User: The target is a prophage protein from Roseobacteraceae.

Target sequence: MNEKMNDPSHRAYQVYALLRCAMLAEENETSGVDWTGTATVLGLAGELMASVIDSIELNEKAAQKEAA

Starting binder: SKALKIVLIIILLIILEYIIKIIEKPGEVDFKEFIEELKAIPEDLVKLLKDPNNPSIQIVRNIYEKFARLIVRIDPSLKEELKEVHKYLFEN

Backbone model:
Amino acid sequence: MNEKMNDPSHRAYQVYALLRCAMLAEENETSGVDWTGTATVLGLAGELMASVIDSIELNEKAAQKEAA
Amino acid sequence: SKALKIVLIIILLIILEYIIKIIEKPGEVDFKEFIEELKAIPEDLVKLLKDPNNPSIQIVRNIYEKFARLIVRIDPSLKEELKEVHKYLFEN
Repeated sequence: MNEKMNDPSHRAYQVYALLRCAMLAEENETSGVDWTGTATVLGLAGELMASVIDSIELNEKAAQKEAA
Repeated sequence: SKALKIVLIIILLIILEYIIKIIEKPGEVDFKEFIEELKAIPEDLVKLLKDPNNPSIQIVRNIYEKFARLIVRIDPSLKEELKEVHKYLFEN
């Protein structure tokens, strides 16, 4: 199982790459393919951002617990 | 609305670069303000999913307004990139 895929940094790079692909797809309007994936990529970005925020908050709680 | 989708993607790419920076170097940026604004992004993205092929310009404007001042304050080199996005969103 790819445990590194749950790493927020790797997930962020994955969503970043998907956003770049979606931008290129939107820019190539006449490539003969009907691109409909932008909404899905935006949803993944939203899920990643929520997950990253949760991970940062958990790390802050752990650091506060150690400092206390 | 294709142009609006592209503009939204550009905004999110900039925001995501900062998320990566925060994850990898958490002590370099005052991330409290940035994290608070990030909490609003999932809600705005959910609203966009109501009409995924025709995103609301008002929702894109809201995302932009939440992050543009913060991003420019933290990294002035992004000012020119955000200026083009601002031009598209607010000039009529």

All structures and binding outcomes here are computed predictions, and none comes from an experiment.

How does the binder fare with K to R at position 2, I to V at 19, I to V at 22 and K to P at 39?

Reply: It takes a large predicted loss and has no reliable placement. Binder K39 originally forms a salt bridge with target E57. Proline removes that charge and may disrupt the second helix, though any of the mutations could contribute.

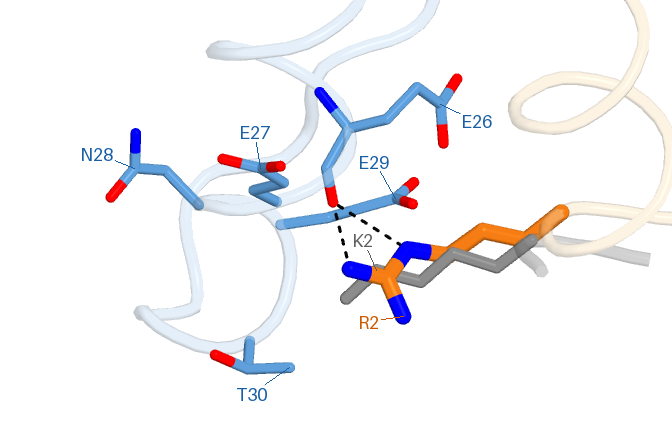
K to R at binder position 2 near target E26 and E29, with the old side chain gray, the new one orange and target residues blue. The close-ups each come from a single predicted structure, whose polar contacts are dashed; a bond that most other predictions lack is treated as absent in the text.

User: What about L to R at position 12 and L to Y at 16?

Reply: This mutant is inferior to the start by the score, and its pose is uncertain. Binder L16 sits against target A12, V15 and Y16, while L12 grazes L19, L42 and M49. Such nonpolar surroundings may suit neither a charge nor a phenol.

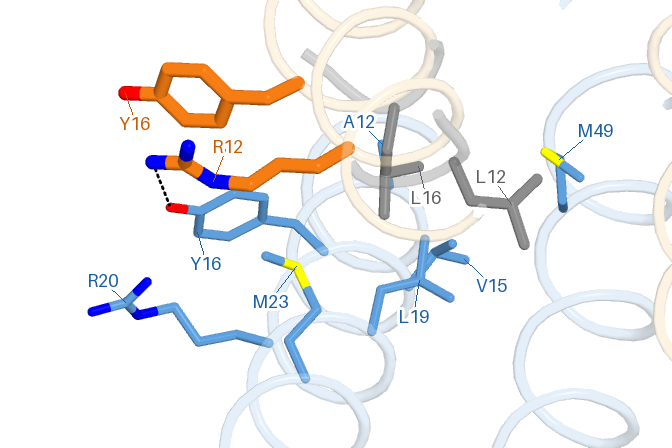
L to R at 12 and L to Y at 16, with target V15, Y16, L19 and M49.

User: And I to V at position 6 with E to S at 24?

Reply: A predicted loss follows, with no dependable pose. Binder I6 contacts target M23, E26 and E27, and binder E24 hydrogen-bonds to target Y13. Shorter side chains may fall short of these partners.

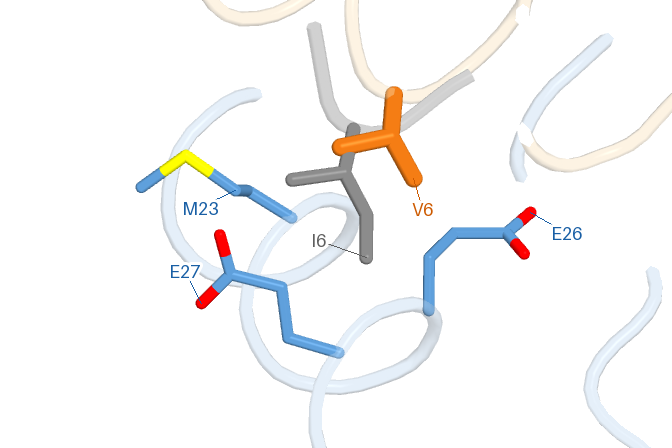
I to V at 6, beside target M23, E26 and E27.

User: Suppose I to K at position 6, E to F at 24 and I to F at 41?

Reply: By the score, that is inferior, and the binder's placement is unresolved. Phenylalanine cannot reproduce the hydrogen bond to target Y13, but the other mutations also alter residues touching target M23 and M49, so the cause is unclear.

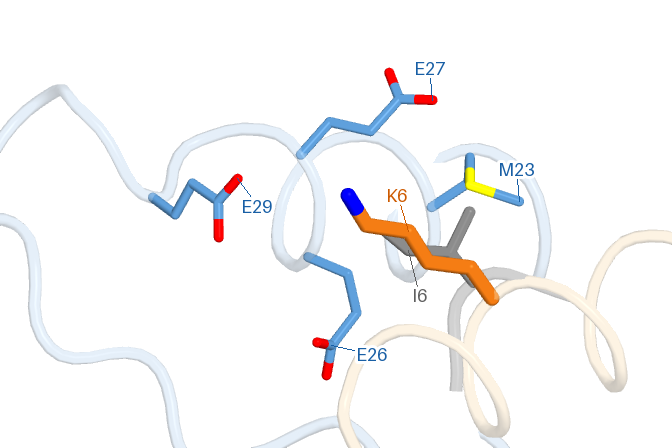
I to K at 6, near target M23, E26, E27 and E29.

User: What comes of E to A at position 17, F to L at 31, L to V at 45 and P to V at 52?

Reply: The predicted loss is large, and no convincing complex emerges. Alanine gives up binder E17's hydrogen bond to target Y16. Binder L45 and P52 originally touch target L42 and A39, respectively, while F31 makes no lasting contact and might matter through folding.

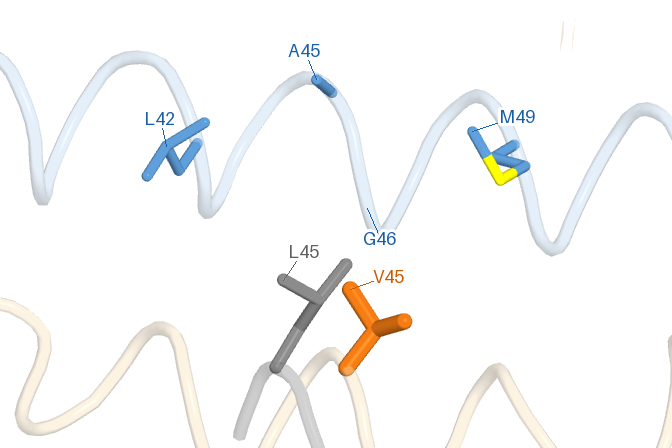
L to V at 45, with target L42, A45, G46 and M49.

User: How about I to Y at position 6 alone?

Reply: It is far inferior by the score. Tyrosine may fit poorly where isoleucine meets target M23, E26 and E27, but without a trustworthy pose the contacts cannot say why.

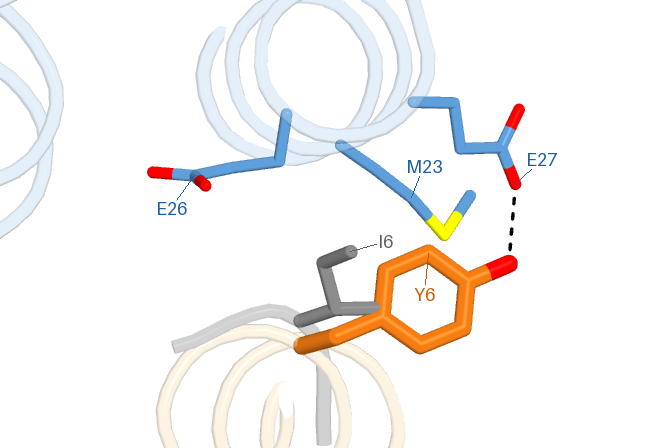
I to Y at 6, next to target M23, E26 and E27.

User: And I to K at position 10?

Reply: This brings a predicted gain and becomes the running best. Lysine keeps isoleucine's contact with target M23, and binder P42 picks up target M49. Lysine's carbon chain can pack while its charge stays in water, which may suit an interface edge.

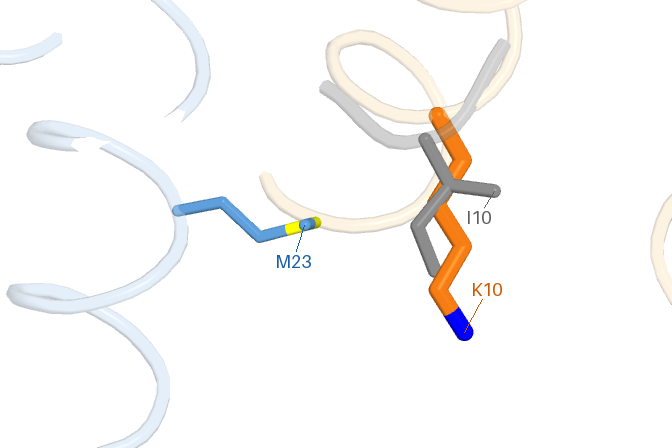
I to K at 10, beside target M23.

User: Next, E to V at position 17, I to A at 19 and K to L at 39?

Reply: Against the running best, that is a large predicted loss, with no clear pose. The original residues touch target Y16, M49 and I53, respectively. Reduced packing at binder position 19 and removal of the salt bridge to target E57 are plausible causes.

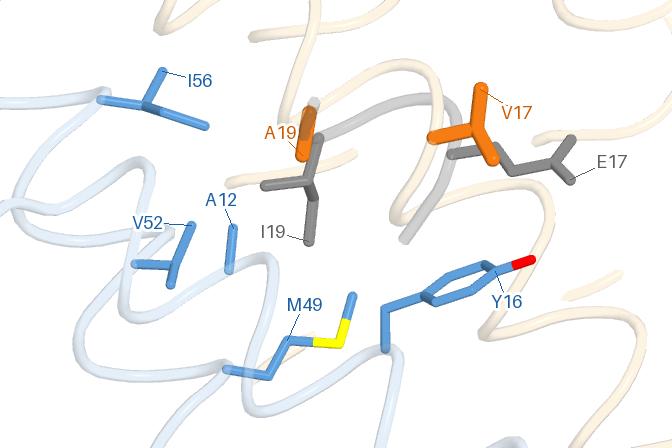
E to V at 17 and I to A at 19, with target Y16, M49 and V52.

User: What happens with L to E at position 13, L to A at 16 and L to Q at 45?

Reply: The mutant is far inferior by the score and cannot be placed reliably. Binder L13 lies against target Y16, L19, R20 and M23, binder L16 against V15 and Y16, and binder L45 against L42 and G46. Polar or tiny replacements probably sacrifice hydrophobic packing.

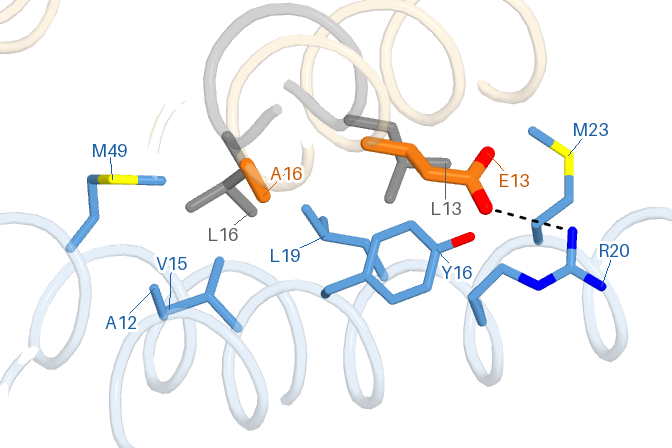
L to E at 13 and L to A at 16, with target V15, Y16, L19, R20 and M23.

User: And I to F at position 6 with L to Y at 8?

Reply: The pair is superior by the score and becomes the running best. Binder position 6 trades target E26 and E27 for M23, while position 8 stays on target L42. The pose shifts: binder I15, L16 and I19 gain target M49, A12 and I53, respectively, while binder K10, L13 and E17 lose M23, R20 and Y16. The benefit may lie in this repacking.

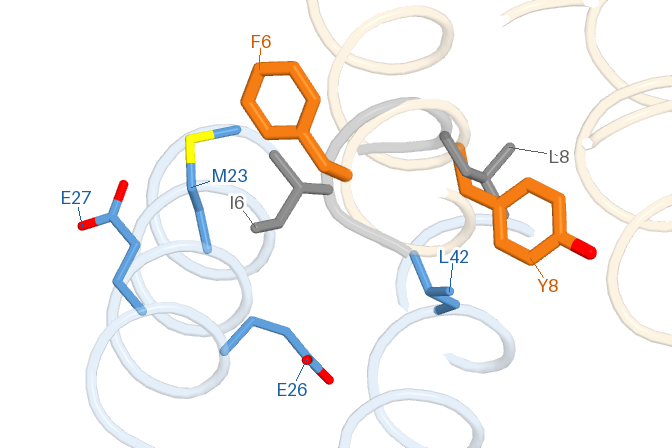
I to F at 6 and L to Y at 8, with target M23, E26, E27 and L42.

User: Consider K to G at position 5, Y to L at 8, L to E at 45 and I to Q at 59.

Reply: A large predicted loss results, leaving the pose undetermined. Glycine removes binder K5's salt bridge to target E26 and may loosen the helix. Binder Y8 and I59 both cover target L42, which glutamine may do poorly. Binder L45 has no regular contact by this point.

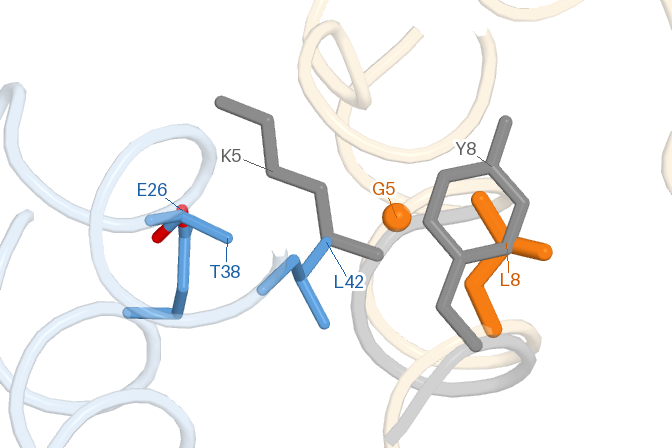
K to G at 5 and Y to L at 8, with target E26, T38 and L42.

User: What of K to G at position 5, L to V at 16, I to L at 19 and I to V at 63?

Reply: This is far inferior by the score, with no credible pose. Besides the glycine, the valines shorten side chains that meet target A12, V15 and Y16 (from position 16) and G46, M49 and A50 (from 63), possibly leaving gaps. Position 19 changes shape against target I53.

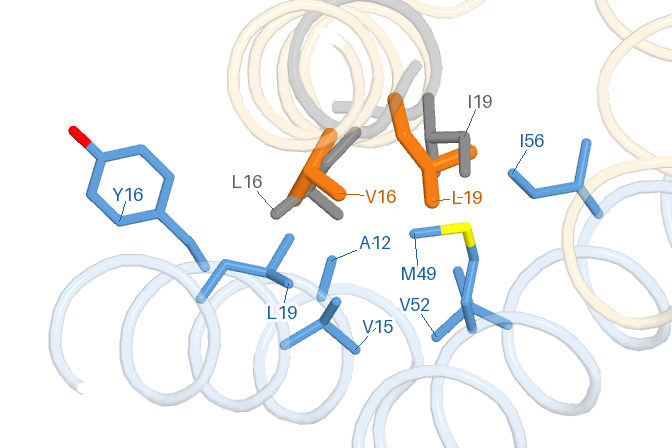
L to V at 16 and I to L at 19, with target A12, V15, Y16 and M49.

User: How do F to I at position 6, Q to K at 58 and I to R at 74 fare?

Reply: They give a predicted gain and are carried forward. Binder R74 forms a salt bridge with target E60 where isoleucine had no steady partner, I6 touches target E26 as well as M23, and K58 stays off the interface. Packing extends to target T38, R20 and M49, although binder K5 loses its salt bridge. The new charge pair may help, but it is not tested alone.

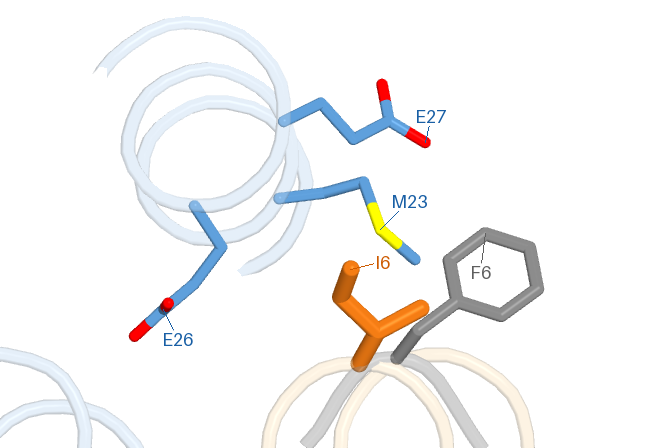
F to I at 6, by target M23, E26 and E27.

User: And Y to L at position 8 with K to N at 32?

Reply: The predicted loss is large. Binder L8 only skims target L42, and N32, previously a noncontacting lysine, brushes target Q64. The pose moves, gaining a hydrogen bond to target Y16 but losing binder I9's contact with T38 and those of I15 and L16 with M49. That lost packing may outweigh the gains.

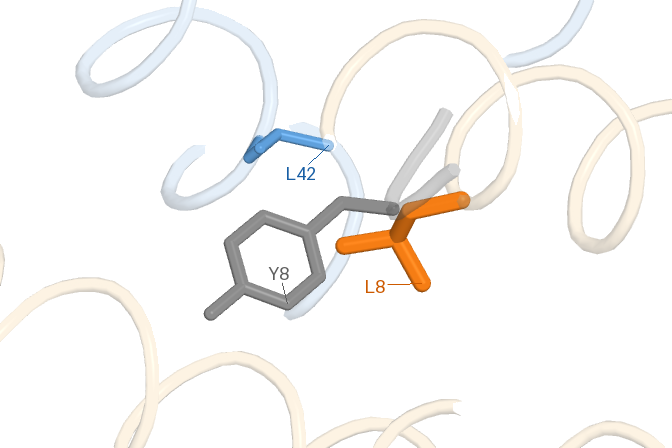
Y to L at 8, beside target L42.

User: What about Y to L at position 8, L to I at 16, E to K at 33 and Y to R at 88?

Reply: This mutant is superior by the score and becomes the running best. Binder L8 packs against target L42 here, so leucine itself is tolerated. Binder I16 keeps leucine's partners, and E17 regains target Y16. Positions 33 and 88 make no steady contact, though they add positive charge opposite an acidic target. The contacts do little to explain the gain.

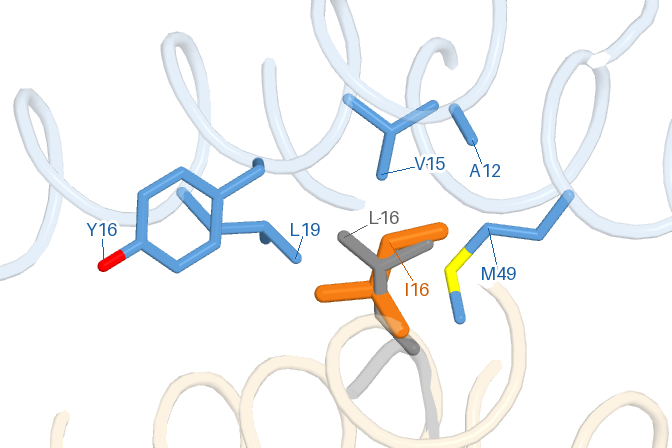
L to I at 16, with target A12, V15, Y16 and M49.

User: And L to G at position 12, I to K at 16 and I to Y at 59?

Reply: By the score, it is far inferior. Binder G12 loses target L42 and barely reaches L19 and M49, K16 loses A12 and M49, and Y59 moves from L42 to G43. Binder I19 gains target M49 and V52, but the hydrophobic center is probably left underfilled.

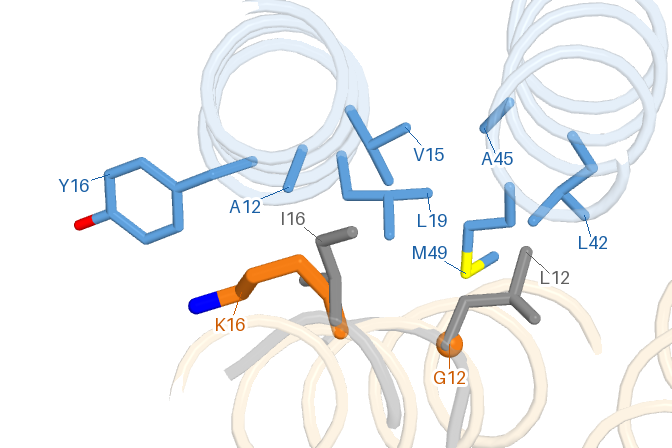
L to G at 12 and I to K at 16, with target A12, L19, L42 and M49.

User: Which design is best overall?

Reply: The mutant that introduces I16, K33 and R88 is far superior to the start by the score, with a confidently predicted interface. It also carries K10, K58 and R74, while positions 6 and 8 are back to their starting residues.

Final binder: SKALKIVLIKILLIIIEYIIKIIEKPGEVDFKKFIEELKAIPEDLVKLLKDPNNPSIKIVRNIYEKFARLIVRRDPSLKEELKEVHKRLFEN

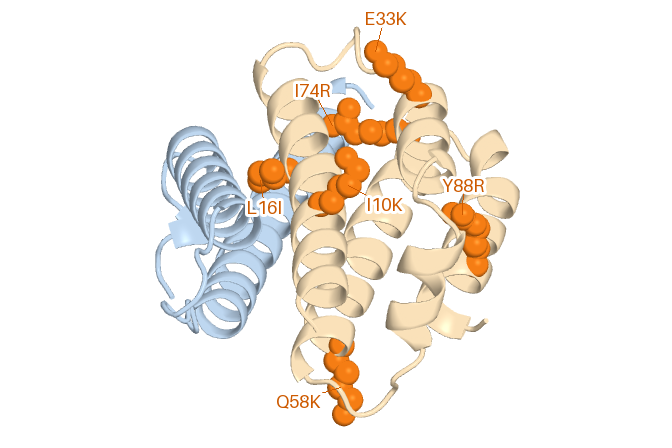
The final complex, with the target pale blue, the binder pale orange and side chains that differ from the start as orange spheres.

User: What does this target want from a binder?

Reply: The predictions favor a hydrophobic first helix, with leucine or isoleucine at binder positions 9, 12, 13, 16 and 20 covering target A12, Y13, V15, Y16, L19, M23 and M49. The fourth helix adds nonpolar I59, I63, F67 and L70 against target L42, M49, I53 and I56.

At the edges, they favor polar partners: binder E24 for target Y13, and binder K66, R73 and R74 for target D54, E57 and E60. Lysine is preferred to isoleucine at position 10.

They disfavor tyrosine at position 6. Mutants with small or charged residues at 12, 13 or 16, or glycine or proline within a helix, also fare poorly, though that evidence comes only from combined mutations.